# Shaping a minibinder against an EfeO-type cupredoxin-like domain

The target was an EfeO-type cupredoxin-like domain-containing protein from Burkholderiales, possibly represented here by only one domain.

Target sequence: MAAVLALGLYVSQAVAQESPVVSIKEFMFVPMSTTIKAGSTVTWKNLDDEAHSIIAEGGLFRSDALDQNGTFSFRFDKPGVYKVVCGLHPNMKETITVE

Starting minibinder, 94 residues: SLAEAEAVLQQTLGRFAEQFDKYEAVQERVRRNGATEADRAELQRLEQEMERLRGYIRRLLEVRRRMRRARRQGDQAEMDAADAELQQVIAELQ

Modelled complex:
């Protein structure tokens, strides 16, 4: 029971990772700078009543427009510095640093 | 006017983005070279200015919401009140 079931649950839980969350509020990414380890998934959540989108400069990813409470997630596998902007409001930007 | 509120909001978002770019540039130098006292002072100044601008962005978003509601309701007194707040924000941003 415990050894076999624990191994199965352990493998499943070891693959699941807690995602850092970036909020979009008042036309800003919160936080505006985030440092994560490679293999982490970042989730963005739009808290504004205005639509926003999530775009990595250089084309790594692009979300559709997110309405209020909409979310978008992306897994960062390669170390680097990634500039992220809103496609609808180009002065909205943040930096994701992957180590 | 609503058009003026939108223009001031966009200008203020641009000013915030400029301060953020400077903040990121200082942080990058600090990561490579360690922080000097001048670096810490500049980061503090930039953080304070960004916080100040964020407060105005919040006020401008509320002004825009008030003006949109007033226009929808035909409420000229509320439109005038929202415009007075807009002019106050503009004066404070100078």

The target site comprised Met28 and Lys93 in strands, with Glu26, Phe27, Met32, Asp48, Asp49, Glu50, His89, Asn91 and Met92 in loops. Each trial was built on, and compared with, the best design so far, called the template. All structures and effects on binding came from computation, and none was measured.

## Trial 1: R64K

The edit R64K, in binder helix 2, improved predicted binding, and the variant became the template. The starting design could not be placed reliably on the target, whereas the variant docked with Lys64 forming a salt bridge to target Glu50. Arginine is also positive, so charge alone did not explain the gain. The smaller lysine tip may have fitted better.

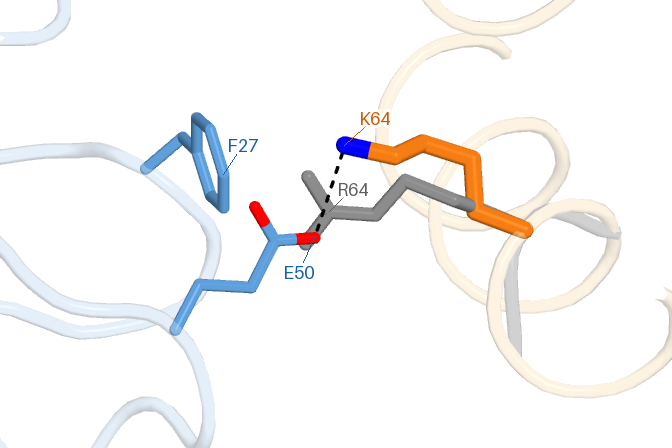
R64K near target Phe27 and Glu50, with the old binder laid onto the new pose, the old side chain gray, the new one orange and target residues blue. Dashes in these pictures mark polar contacts in a single prediction; only those that persist from model to model count as bonds in the text.

## Trial 2: L13V

With L13V in helix 1, predicted binding was greatly improved, and the edit was kept. Leu13 had rested against target Phe27, while Val13 met target Asn91 and Met92. Binder Ala17 also gained contact with target Lys93. Valine is shorter but still hydrophobic, which may have let the helix settle against this loop.

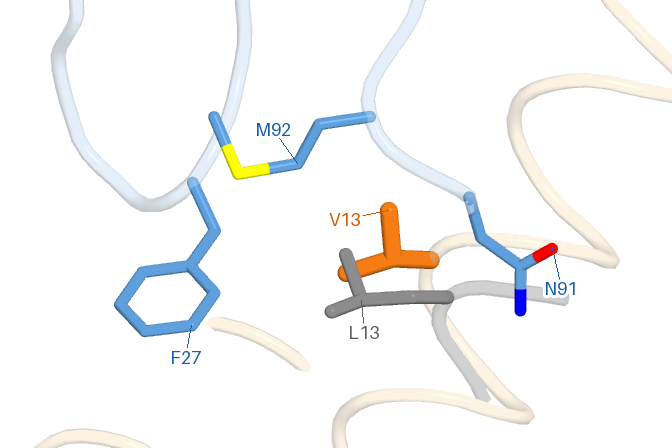
L13V beside target Phe27, Asn91 and Met92.

## Trial 3: F16L/D21F/R58F/L61F

Together, F16L/D21F/R58F/L61F greatly reduced predicted binding and were discarded. In the template, Phe16 lay against target Met28 and Met32, and Leu61 against target Glu26 and Phe27. Binder Asp21 and Arg58 formed salt bridges with target Lys93 and Glu26, respectively. The variant had no dependable pose. Replacing charged partners with phenylalanine was a plausible cause, although no edit could be singled out.

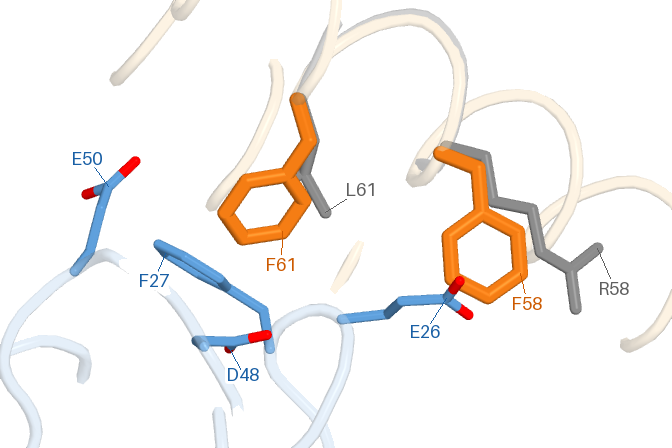
L61F and R58F laid onto the template's pose, with target Glu26, Phe27, Asp48 and Glu50.

## Trial 4: G14D

G14D, in helix 1, sharply reduced predicted binding, so glycine stayed. Gly14 had only grazed target Asn91, and with aspartate the binder's placement became uncertain. There may have been too little room or water beside this loop for a charged side chain.

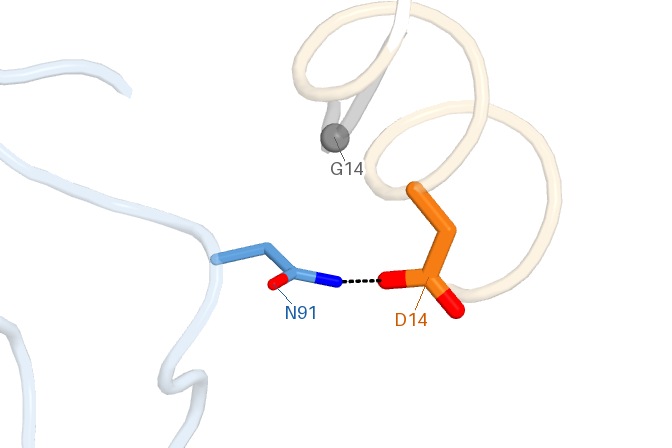
G14D next to target Asn91.

## Trial 5: A17W

After A17W, predicted binding was greatly reduced, and the template stood. Ala17, on helix 1, had packed against target Lys93, but the tryptophan variant found no convincing pose. This template apparently could not accommodate the large indole ring as a lone change.

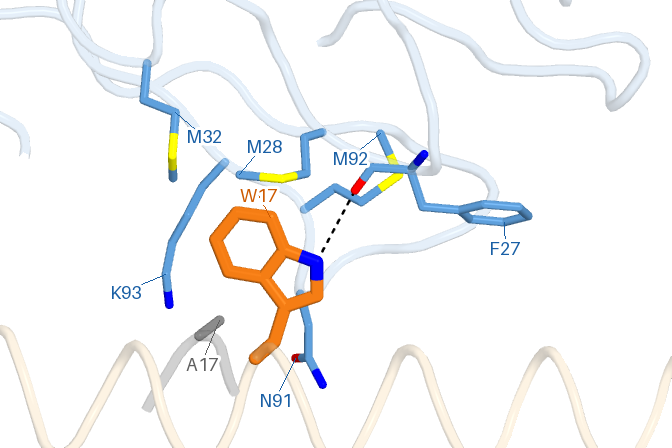
A17W among target Phe27, Met28, Met32, Asn91, Met92 and Lys93.

## Trial 6: R65V

R65V, in helix 2, reduced predicted binding and was dropped. Arg65 had only brushed target Asp49, and Val65 made no lasting contact. Because opposite charges attract at a distance, arginine probably contributed near the acidic loop even without a close pairing.

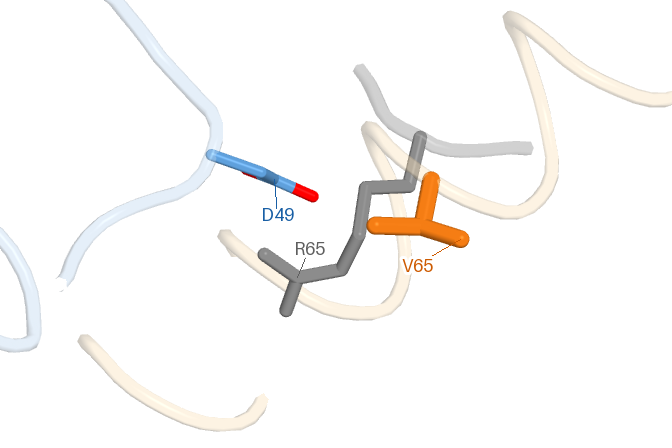
R65V near target Asp49.

## Trial 7: V13G

V13G greatly reduced predicted binding, and valine was retained. Val13 had packed against target Asn91 and Met92, whereas the glycine variant could not be docked with confidence. Glycine offers no side chain for packing and tends to destabilize helices. Since leucine had also fared worse, the position seemed to suit a compact hydrophobic residue.

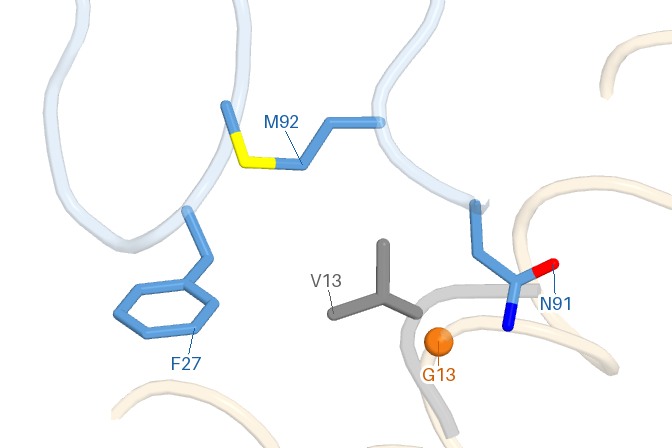
V13G with target Phe27, Asn91 and Met92.

## Trial 8: A17W/M50I

The pair A17W/M50I left predicted binding greatly reduced and was not adopted. The pose shifted, and Trp17 lay against target Met28, Met32, Asn91 and Met92 in place of alanine's contact with Lys93. Binder position 50, in helix 2, had no steady contact before or after.

Binder Val13 moved from target Asn91 and Met92 to Phe27, and binder Arg68 gained a salt bridge to target Asp49. A backbone hydrogen bond between binder Gln10 and target Asn91 disappeared. These exchanges did not readily explain so large a decline.

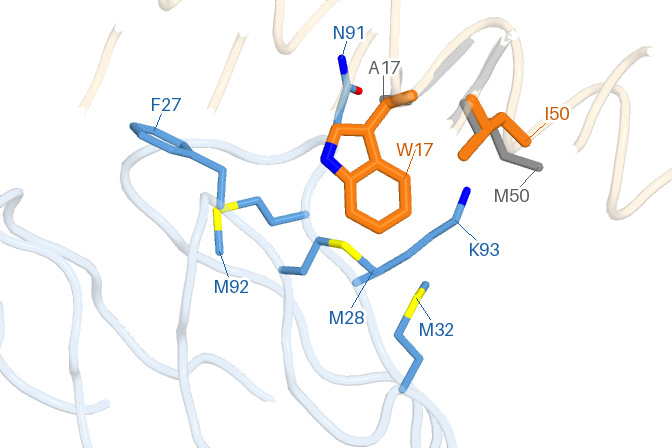
The A17W/M50I variant with target Phe27, Met28, Met32, Asn91, Met92 and Lys93, the old binder laid onto the new pose.

## Trial 9: A17W/L61K/D75S/A91E

With A17W/L61K/D75S/A91E, predicted binding was improved, and all four edits entered the template. In a shifted pose, Trp17 kept alanine's contact with target Lys93, packed against Met28, Met32, Asn91 and Met92, and hydrogen-bonded to the Phe27 backbone. Where Leu61 had touched target Glu26 and Phe27, Lys61 touched Glu26 and formed salt bridges with Asp48, Asp49 and Glu50. Binder positions 75, in a loop, and 91, in helix 3, made no steady contact either way.

Binder Val13 again moved to target Phe27, and Gln10 lost its hydrogen bond. Target Lys93 gained packing from binder Phe20 and a salt bridge from binder Glu24. Lys61 may have anchored a pose that suited tryptophan, but its contribution was not isolated.

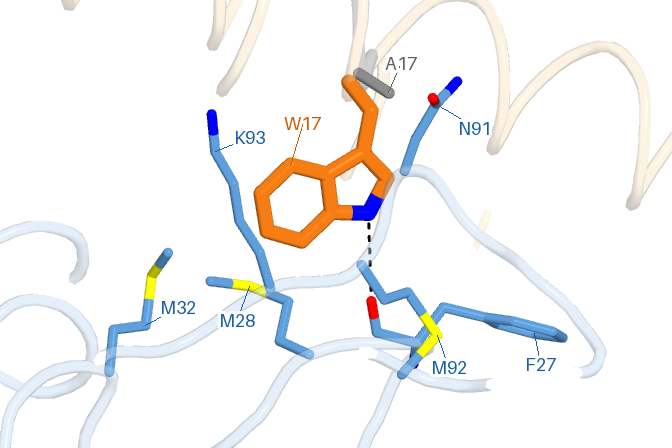
A17W with target Phe27, Met28, Met32, Asn91, Met92 and Lys93, the old binder laid onto the new pose.

## Trial 10: W17N

W17N greatly reduced predicted binding, so tryptophan remained. Trp17 had joined a hydrogen bond to the target Phe27 backbone with broad packing across the target's methionines. With asparagine, no reliable pose emerged. Asparagine can also donate hydrogen bonds, which suggested that the indole's reach and nonpolar surface mattered in this template.

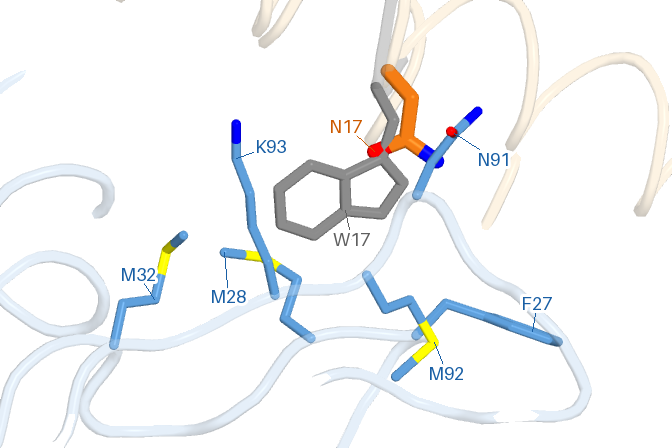
W17N laid onto the template's pose, with target Phe27, Met28, Met32, Asn91, Met92 and Lys93.

## Trial 11: F20M/D83E

F20M/D83E improved predicted binding, and both edits were carried forward. Phe20, in helix 1, had touched target Met32 and Lys93, while Met20 touched only Met32. Binder position 83, in helix 3, stayed out of contact, and binder Glu6 no longer sat near the like-charged target Glu50. Relief of that repulsion or methionine's flexibility may have helped, but neither edit was tested alone.

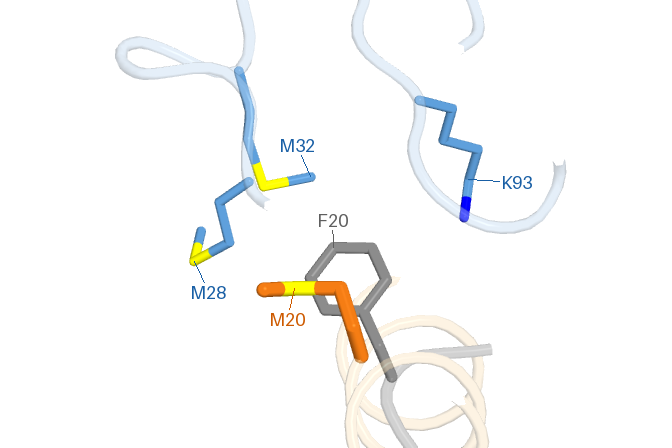
F20M beside target Met28, Met32 and Lys93.

## Trial 12: F16L

On its own, F16L in helix 1 reduced predicted binding and was set aside. Leucine preserved the contact with target Met28, but the pose shifted. Binder Trp17 left target Met28 and Met32 for Phe27 and His89, and binder Glu24 lost its salt bridge to target Lys93. The aromatic ring probably helped hold the helix in register.

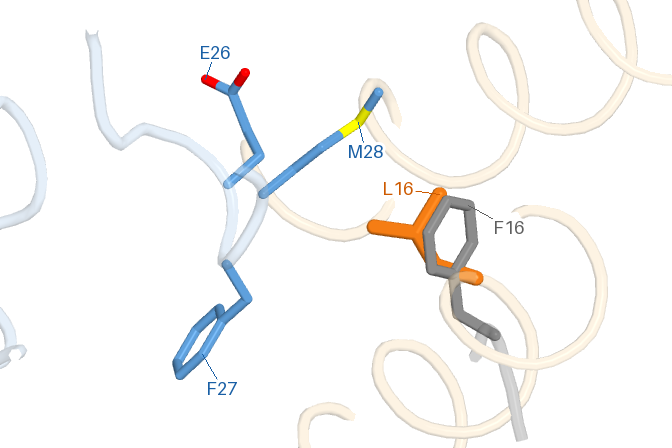
F16L with target Glu26, Phe27 and Met28.

## Trial 13: K64Y

With K64Y, predicted binding was sharply reduced, and lysine was kept. Lys64 had paired with target Glu50, while the tyrosine variant had no trustworthy placement. A bulky neutral ring was presumably a poor substitute for that salt bridge.

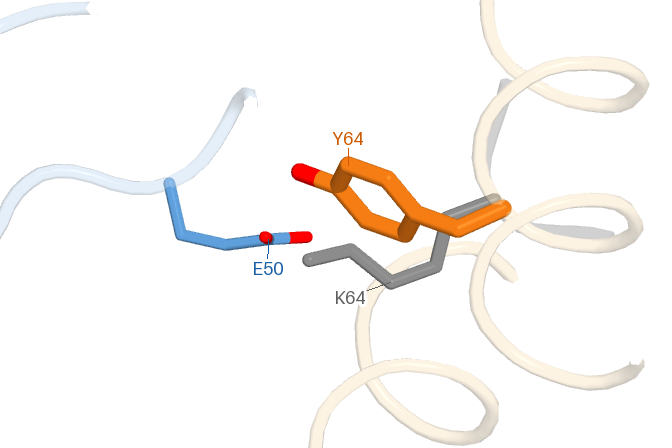
K64Y near target Glu50.

## Trial 14: K64E/R65N

K64E/R65N greatly reduced predicted binding and was rejected. Lys64 and Arg65 formed salt bridges to target Glu50 and Asp49 in this template. Afterward, Glu64 faced the like-charged Glu50, and Asn65 scarcely reached Asp49. Alongside the single edits at these positions, this suggested that the acidic loop favored positive partners.

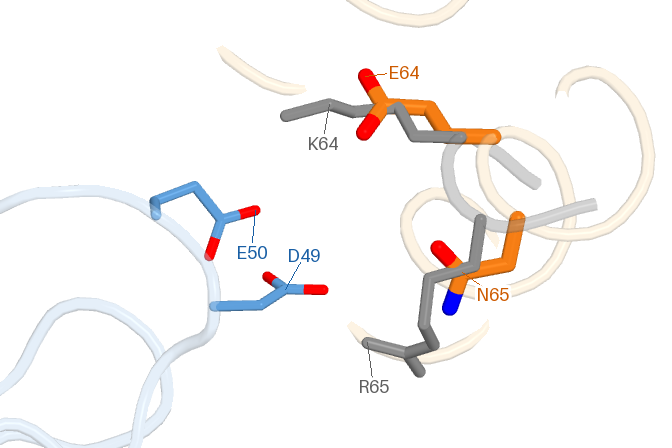
K64E/R65N opposite target Asp49 and Glu50.

## Trial 15: L9E/Q10E/F16V/R54Q

The set L9E/Q10E/F16V/R54Q greatly reduced predicted binding, and none was kept. Leu9 had packed against target Phe27, whereas Glu9 brought negative charge near target Glu50. Glu10 lost glutamine's faint contacts with target Phe27 and His89, and Val16 only skimmed target Met28. In helix 2, Gln54 exchanged arginine's salt bridge to target Glu26 for packing there and a hydrogen bond to the target Lys25 backbone, while still touching Met28.

As the pose shifted, binder Trp17 moved from target Met28 and Met32 to Phe27 and His89, binder Met20 reached Met28, and binder Lys61 lost target Asp48. Poorer packing and charge matching probably both contributed, though the edits could not be separated.

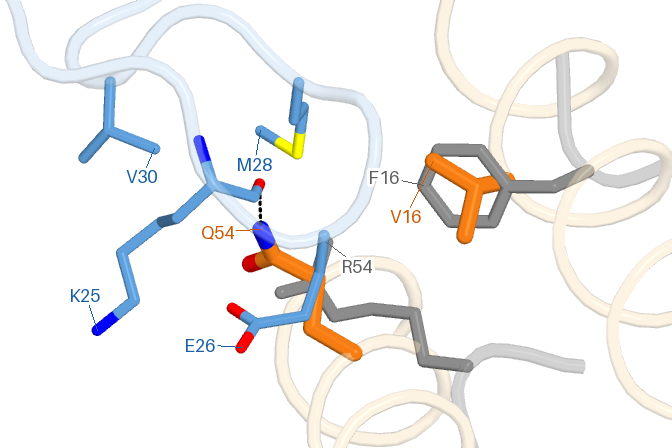
R54Q and F16V with target Lys25, Glu26, Met28 and Val30.

## Trial 16: Q10N

Q10N, in helix 1, left predicted binding essentially unchanged and was not retained. Gln10 had lightly touched target Phe27 and His89, while Asn10 grazed only His89. Binder Trp17 regained contact with target Lys93. Either amide seemed acceptable at this peripheral position.

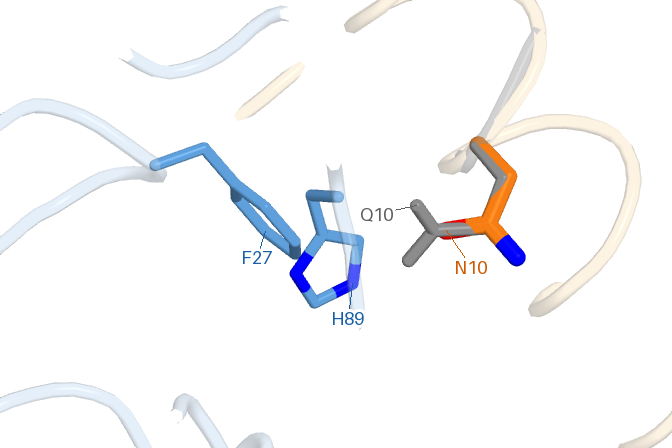
Q10N near target Phe27 and His89, the old binder laid onto the new pose.

## Trial 17: E78D

After E78D, in helix 3, predicted binding was about the same, and the template stood. Neither side chain made steady contact with the target, consistent with a conservative change outside the interface.

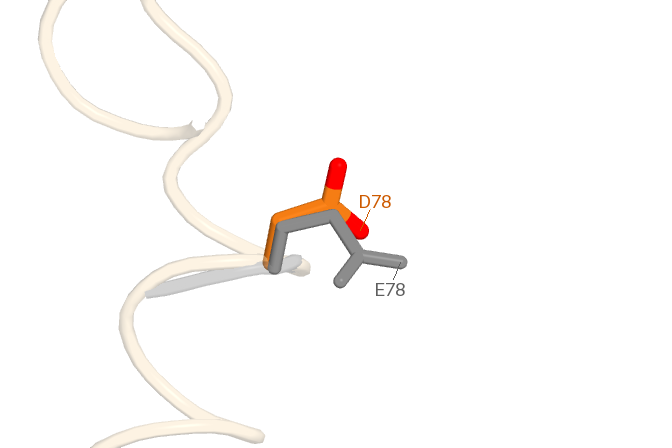
E78D with the old binder laid onto the new pose and no target residue close enough to draw.

## What the target favored

The best design overall came from trial 11. It carried L13V/A17W/F20M/L61K/R64K/D75S/D83E/A91E, with a confidently modelled interface and predicted binding greatly improved over the start.

Final sequence: SLAEAEAVLQQTVGRFWEQMDKYEAVQERVRRNGATEADRAELQRLEQEMERLRGYIRRLKEVKRRMRRARRQGSQAEMDAAEAELQQVIEELQ

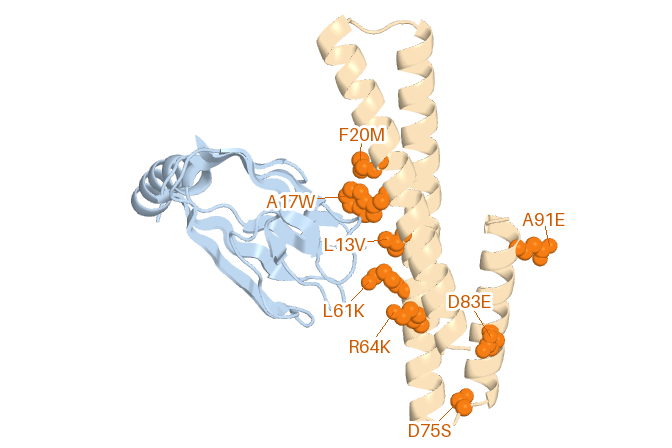
The final complex, with the target pale blue, the binder pale orange and side chains that differ from the start as orange spheres.

The predictions favored a hydrophobic face on binder helix 1. Leu9 and a compact Val13 met target Phe27, aromatic Phe16 met target Met28, and Met20 met target Met32. Binder Trp17 spanned the methionine patch and hydrogen-bonded to the target backbone, although it was favored only once L61K/D75S/A91E accompanied it.

Around that face, the models favored complementary charges: binder Asp21 and Glu24 against target Lys93, binder Arg54 and Arg58 against target Glu26, and binder Lys61, Lys64 and Arg65 along the target's Asp48 to Glu50 loop. They disfavored removing or reversing the positive charges facing that loop, placing aspartate at binder position 14, and shrinking Val13, Phe16 or an established Trp17.